# An antibody Fv against a Hymenobacter lipocalin-like protein

The target is a lipocalin-like protein from Hymenobacter: MPRLSSLFLLCLTLLAACKKAPVQPEPEPALAGRWNRNVFAYTDYDPAGKVVATTEDQLAGQGLYFTFSADTIRYFENQVLLSSSRYAREGSVLHVTHYNVNLRQTEKYDLTIAELTDAKLVFQRRLVGPSGYYSITTTTCGR

The starting Fv, with heavy (HC) and light (LC) chains each numbered sequentially: VH: EVQLLESGGDLIQPGGSLRLSCAASGVTLSRYNMSWVRQAPGKGLEWVSIILSSGTTYYADSVKGRFTISRDNSKNTLYLQMHSLRAEDTAVYYCARFRIEKGMDVWGKGTTVTVSS VL: DIVMTQSPSFLSASVGDRVTITCRASQGVFDEVAWYQQKPGKAPKLLIQAGGKLASGVPSRFSGSGSGTEFTLTISSLQPEDFATYYCQQWLGSTWTFGQGTKVEIK

Backbone model:
């Protein structure tokens, strides 16, 4: 005897049909724009990857911020430009190129985006030290 | 304007204890890394201890186990508790604010500790 | 532990001279080095920030350079008020190590 289970199966089919529409992409958080610099952390590691020390600065409310355009990172203190660098984004990695006018040399390094939401940006840089020691800087921003 | 003012320096016998204070104005101490630096008569600067904004502390080997850095956020004051004092601890003691991308950017005027029989 | 060794420990120079003070780290410290000026009876004053940037209010005759293990402080034209002791400092890891100091006297 067909029961409500046949109607139940039809309802499930209709729910599946309602899900046939393409999944609306969630808006990806934009890297572009202004990001207030809130925390800067510096963590040192031994060659086995063990934390040796961590130091951090609380920077919120000090007028420090970045602006990201499509290809340029700028860093400001109270609207005074402190640095400007070109970058190319590859997934979570920003390939940064900075011309050091004092040394007349191009410096290249990577920043890794560890977190990006509408209101939070965290990016990191690895610094290779002597004898297998290394450091990771972590910058935490909000907007 | 940020200002740091040390106090509590005194003449004390070896083995004694003393607590130094550093009162801060124009800044909330708990948001910053705060350090003690000392200078023996006629000698150079020697780092003693630091307390980070997180509350994490570090000490120079010469003072580990004898000195404790702390802060009282309600009084906006940094402390250095010193025990088992030695003649080698005789110095002017400065408090200073440390910032990773700068260095020690604000200094107090210092307080003098003399450890002598 | 990272040792910071300054050279020279003492120098005497005339007003207008170019003065260079060197600080060497026992291992690489990236650009995490600052310089301080201390006049007799006074607290130290931050002179050169990490990365070689002048601290606020410091005259442009002062400059800092270097990275890794060797750092220099230069006074391009020594003035009478520059008579002082100069210290470098590094903070890689869990220590905040000063150099031994360089005393500069004006002839």

Nothing here has been measured: every structure and outcome comes from computational prediction.

## Trial 1: LC T95S

LC T95, in CDR-L3, has no consistent contact with the target, and serine removes only its methyl group. The mutant scores about level with the start, which remains the parent sequence. The serine makes no lasting contact either, so the methyl probably matters little to the interface.

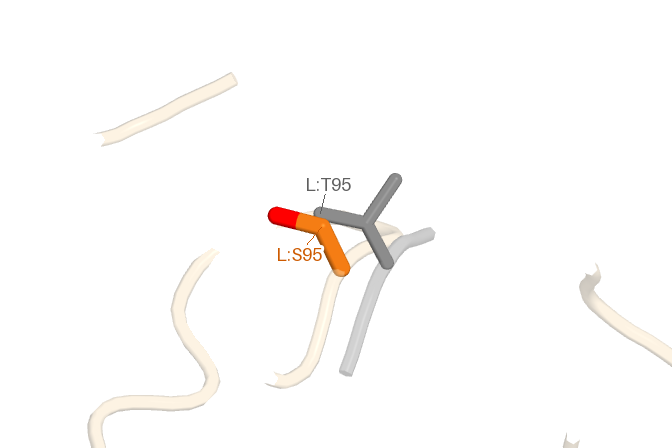
LC T95S, with the old side chain gray and the new one orange; target residues, blue in other close-ups, are too distant to appear. The close-ups each come from a single predicted structure, whose polar contacts are dashed; the discussion ignores those that don't recur across predictions.

## Trial 2: HC T56R

HC T56, in CDR-H2, also has no regular partner on the target. With arginine here the design is a better predicted binder, and it becomes the parent sequence. The arginine only grazes target T54, while HC Y32 now rests against target Q62. A longer reach may help, but these modest contacts do not fully explain the gain.

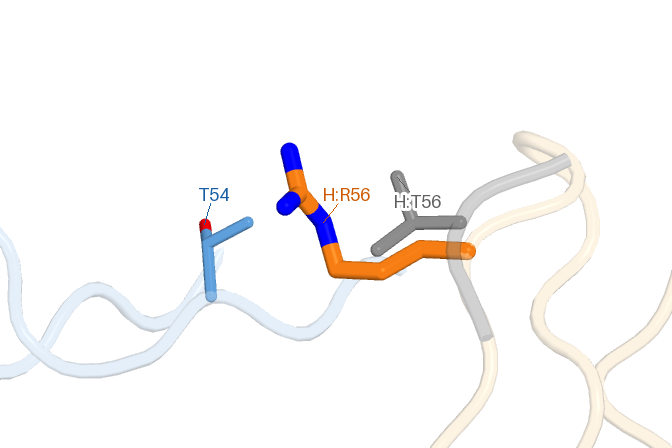
HC T56R beside target T54.

## Trial 3: HC R99I

Isoleucine replaces HC R99, a CDR-H3 residue that hydrogen bonds to target Q62. The modelled interface deteriorates sharply, and the mutation is dropped. The hydrogen bond is gone, and the isoleucine merely brushes target D57. A likely reading is that a useful contact has been lost with little in return, though branching at the beta carbon may also suit this loop poorly.

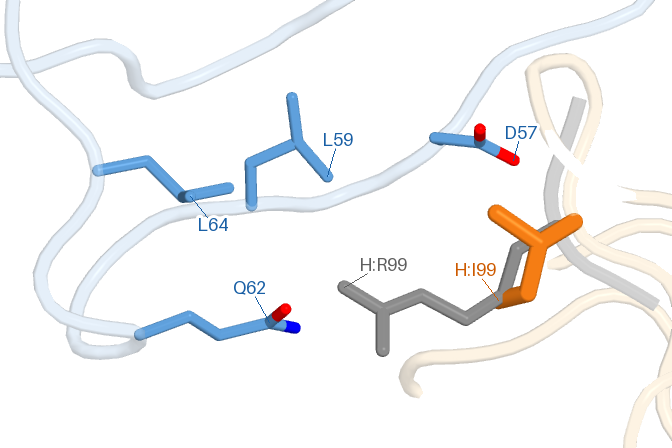
HC R99I with target D57, L59, Q62 and L64.

## Trial 4: LC G52L

LC G52, in CDR-L2, lies just within reach of N102 in a target loop. Putting leucine here leaves the score essentially unchanged, so the parent sequence keeps its glycine. The leucine does settle against target N102, but a hydrocarbon laid on a polar amide presumably earns little.

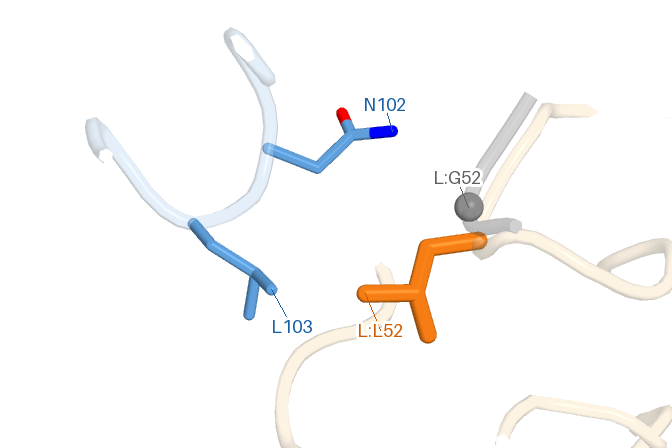
LC G52L near target N102 and L103.

## Trial 5: LC E32R

LC E32, in CDR-L1, lies against target Y42 and hydrogen bonds to it. Arginine reverses the charge. The modelled interface improves, and the parent sequence now carries HC T56R/LC E32R.

The arginine still leans on target Y42, but trades that hydrogen bond for one to target S135 and a salt bridge with target D44. The likely benefit is electrostatic, since a positive side chain replaces a negative one near a target carboxylate. Contacts also appear elsewhere and may contribute: HC R56 hydrogen bonds to the backbone of target T54, HC I100 meets target A41, and LC F30 reaches target Y134.

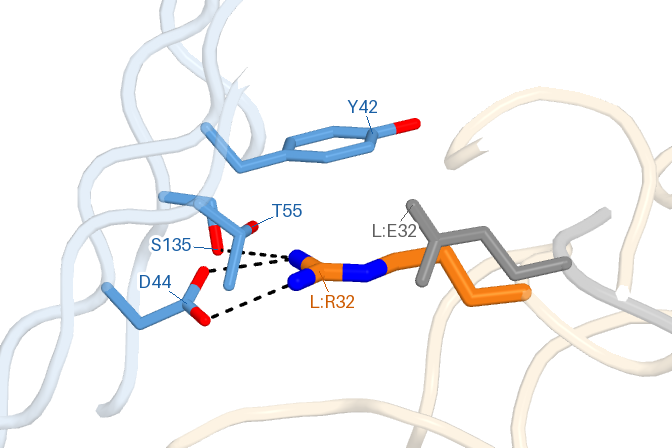
LC E32R among target Y42, D44, T55 and S135.

## Trial 6: HC Y32F

HC Y32, in CDR-H1, now both touches target Q62 and hydrogen bonds to it. Phenylalanine keeps the ring without the hydroxyl. The result is neither superior nor inferior by the score, and tyrosine stays. Only a faint contact with target Q62 survives, which suggests the hydrogen bond is dispensable.

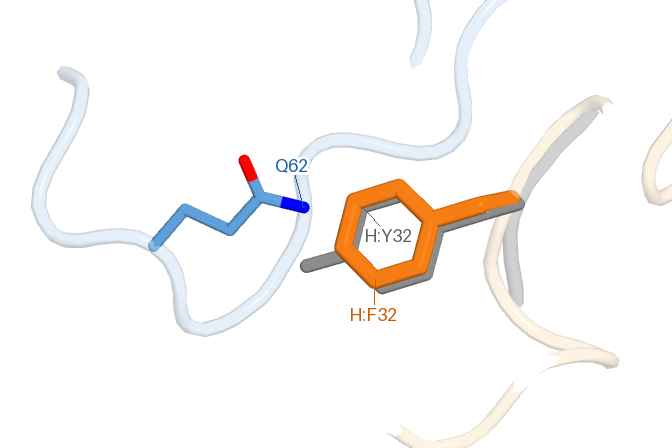
HC Y32F next to target Q62.

## Trial 7: HC Y32S

Serine at the same position removes the whole ring that lies against target Q62. This design scores much like the parent sequence and is not carried forward. The serine finds no stable partner. The HC S54 backbone gains a hydrogen bond to target E56, while LC F30 loses target Y134 and LC R32 loses its bond to target S135. These changes may offset one another, but both substitutions suggest that HC Y32 contributes little.

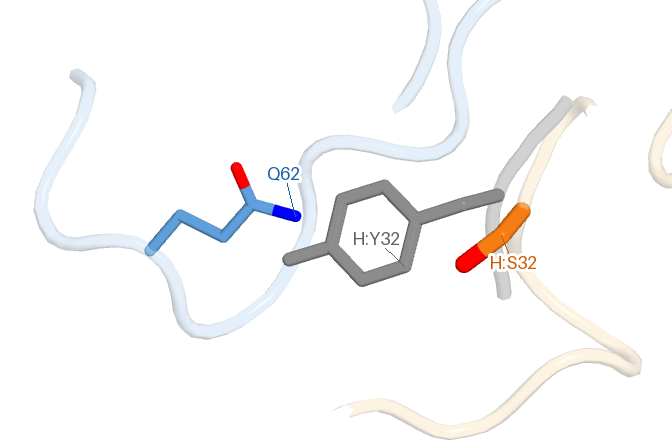
HC Y32S, shown with target Q62.

## Trial 8: LC G51T

LC G51, in CDR-L2, hydrogen bonds through its backbone to target N102. The threonine variant is expected to bind about as strongly as the parent sequence, which is retained. The threonine has no persistent target contact, so the bond to this loop is probably a minor one.

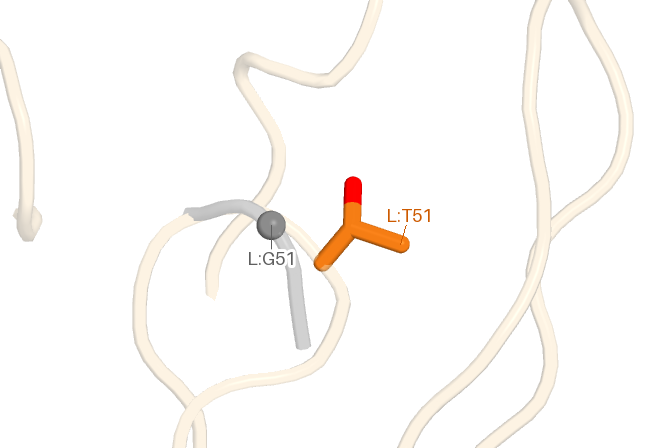
LC G51T, with the old binder superimposed on the new pose and no target residue near enough to draw.

## Trial 9: HC R31T

In CDR-H1, HC R31 hydrogen bonds to the backbone of A60 in a target loop. Threonine is shorter and uncharged. The score hardly moves, and arginine stays. The threonine loses the bond and only skims target Q58. A long, flexible side chain pays a price for being held still, which may cancel much of what its hydrogen bond provides.

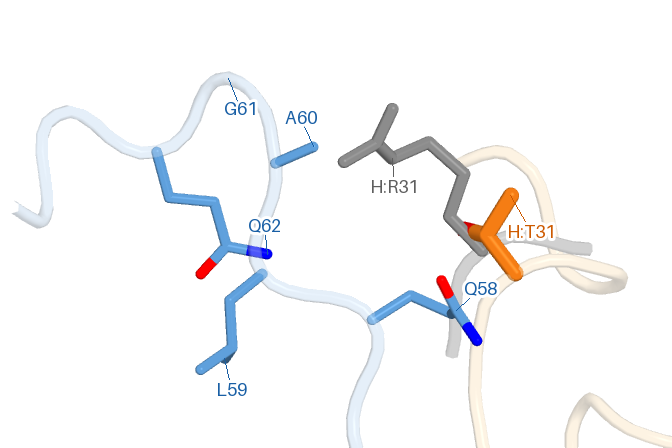
HC R31T alongside the target stretch from Q58 to Q62.

## Trial 10: LC G28I

LC G28, in CDR-L1, makes glancing contact with target P130. With isoleucine in its place the design is a comparable predicted binder, and the parent sequence stands. The new side chain covers target G129 and P130, and LC K53 comes against target N102. However, LC F30 leaves target Y134, and the hydrogen bonds from LC R32 to target S135 and from LC G51 to target N102 disappear. The light chain seems to exchange contacts without a net gain.

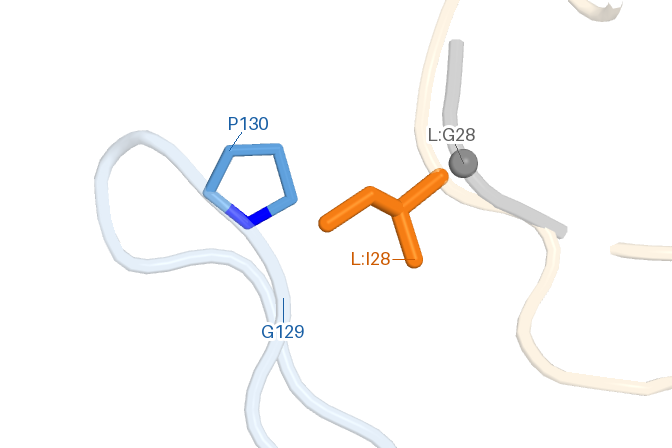
LC G28I with target G129 and P130.

## Trial 11: HC R99L

HC R99, still hydrogen bonded to target Q62, this time becomes leucine. The modelled interface holds steady, and the parent sequence keeps arginine. The leucine sits against target D57, and the HC E101 backbone gains a hydrogen bond to that same aspartate.

Neither the charge nor the bond to target Q62 appears essential, then. Leucine branches farther from the backbone than isoleucine and may allow compensating contacts that isoleucine cannot. The comparison is imperfect, because isoleucine was tested before LC E32R entered the parent sequence.

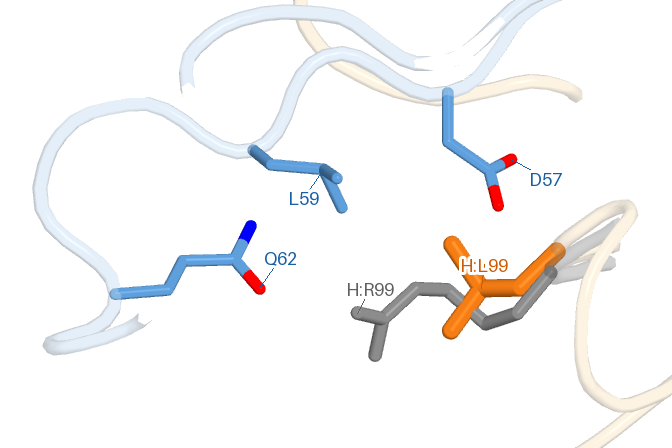
HC R99L with target D57, L59 and Q62.

## Trial 12: HC S53V

HC S53, in CDR-H2, lightly touches target E56 and Q58. Changing it to valine makes no appreciable difference to the score, so serine remains. Valine fits more closely against both residues, but they are polar and probably offer little reward for added hydrophobic surface.

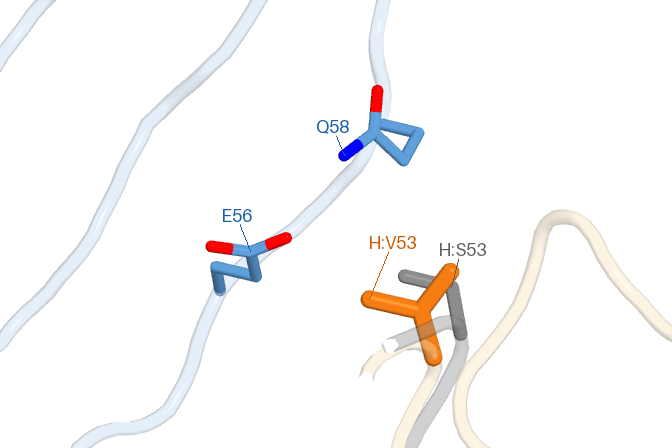
HC S53V beside target E56 and Q58.

## Trial 13: HC R56L

In the current parent sequence, HC R56 in CDR-H2 lies along target T54, hydrogen bonds to its backbone and forms a salt bridge with target E56. Replacing it with leucine gives a similar score, and the mutation is not adopted. Leucine keeps only a slight contact with target T54, and LC F30 loses target Y134. Since arginine scored above threonine earlier, side-chain length or the absence of beta branching may matter more than charge, although the backgrounds differ.

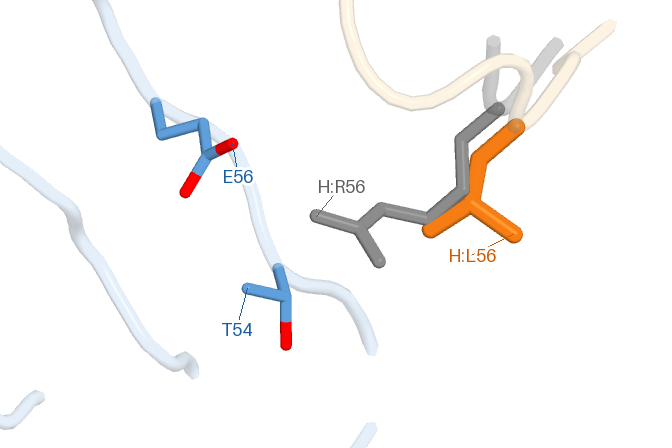
HC R56L with target T54 and E56.

## Trial 14: HC I100R

HC I100, in CDR-H3, nestles against two target strands, touching F40, A41 and Y42 on one and T55, E56 and D57 on the other. Its backbone also hydrogen bonds to target D57. With arginine here the design is expected to be a weaker binder, and it is set aside.

The arginine forms a salt bridge with target D57 and still touches target Y42 and T55, but loses target F40, A41 and E56 along with the backbone bond. The whole pose shifts. HC R31 moves from target A60 to G61 and Q62, HC R99 pairs with target E77, and HC Y32 and HC N33 lose their hydrogen bonds to target Q62 and E56, respectively. This partly aromatic patch probably needs a compact nonpolar group, and the new salt bridges do not appear to make up for the poorer fit.

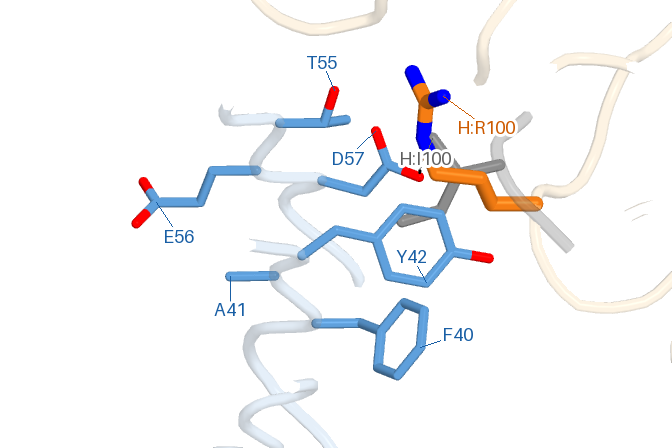
HC I100R among target F40, A41, Y42, T55, E56 and D57.

## Trial 15: HC R31K

Lysine preserves the positive charge of HC R31, the CDR-H1 residue bonded to the backbone of target A60. The variant scores on a par with the parent sequence and is not kept. Like threonine, lysine gives up that bond and just reaches target Q58. Neither the bond nor the charge seems to count for much here.

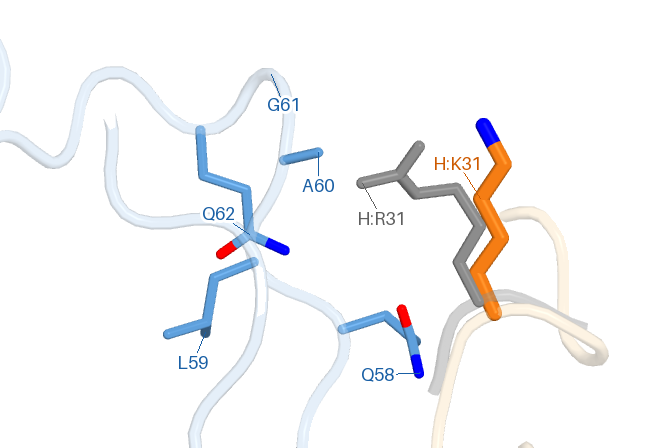
HC R31K near target Q58, L59, A60, G61 and Q62.

## Trial 16: LC F30L

LC F30, in CDR-L1, spreads across target L127, V128, G129, Y134 and S135. Leucine is smaller but still hydrophobic. Predicted binding is about the same, and phenylalanine stays. The leucine holds only target L127. HC I100 also loses target A41, and the hydrogen bonds of LC R32 to target S135 and LC G51 to target N102 lapse. Nonpolar contact with target L127 may be enough, but the contacts do not readily explain why so many losses are tolerated.

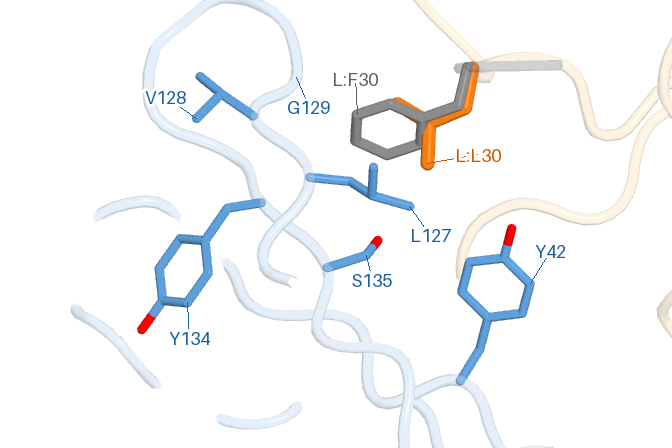
LC F30L with target Y42, L127, V128, G129, Y134 and S135.

## Trial 17: HC I100V

Valine trims one carbon from HC I100, which spans the target strands carrying F40 to Y42 and T55 to D57. The modelled interface neither improves nor deteriorates noticeably, and isoleucine is retained. Valine preserves the backbone bond to target D57 and all the packing except that with target A41, while HC R56 loses its bond to the backbone of target T54. Unlike arginine, it keeps the compact, nonpolar shape this site seems to prefer.

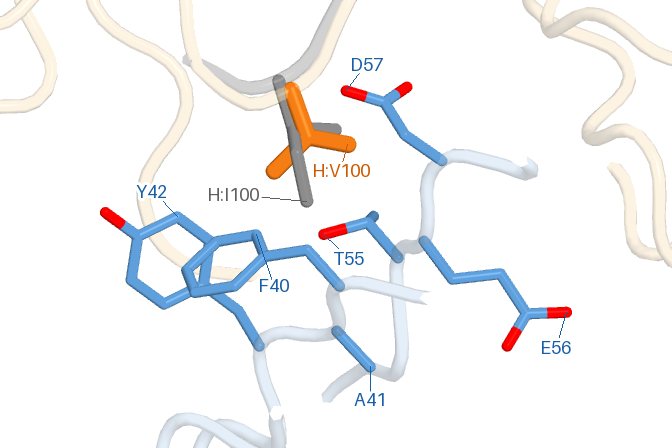
HC I100V among target F40, A41, Y42, T55, E56 and D57.

## The final design

The best design is HC T56R/LC E32R, which scores far above the start and has a confidently predicted interface.

Its sequence is: VH: EVQLLESGGDLIQPGGSLRLSCAASGVTLSRYNMSWVRQAPGKGLEWVSIILSSGRTYYADSVKGRFTISRDNSKNTLYLQMHSLRAEDTAVYYCARFRIEKGMDVWGKGTTVTVSS VL: DIVMTQSPSFLSASVGDRVTITCRASQGVFDRVAWYQQKPGKAPKLLIQAGGKLASGVPSRFSGSGSGTEFTLTISSLQPEDFATYYCQQWLGSTWTFGQGTKVEIK

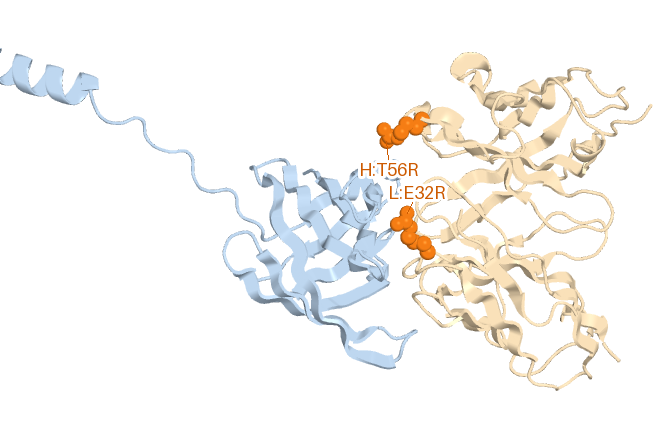
The final complex, with the target pale blue, the binder pale orange and the side chains of HC R56 and LC R32 as orange spheres.

## What this target wants from a binder

The predictions favor a binder centered on the target strands that carry F40 to D44 and A53 to D57. HC position 100 bridges them and does best with a compact hydrophobic side chain, either isoleucine or valine. At LC position 32, arginine is preferred to glutamate, probably because it can lie against target Y42 while pairing with target D44. At HC position 56, arginine is preferred to threonine, though leucine does about as well in the final background. HC position 99 accepts arginine reaching to target Q62 or leucine resting on target D57.

Around this center, HC N33 hydrogen bonds to target E56 and D57, HC Y58 engages target A53 and T54, HC L52 and LC W96 meet target T55, and HC E101 pairs with target R37. None of these was mutated, so their importance is inferred from the model alone.

The edges are more forgiving. HC positions 31 and 32 tolerate the loss of their hydrogen bonds, LC position 30 accepts a smaller hydrophobic residue, and extra bulk at HC position 53 or LC positions 28, 51 and 52 brings no predicted gain. What the predictions disfavor is glutamate near target D44, isoleucine at HC position 99 in the background tested, and a long, charged side chain at HC position 100, even one that makes a salt bridge.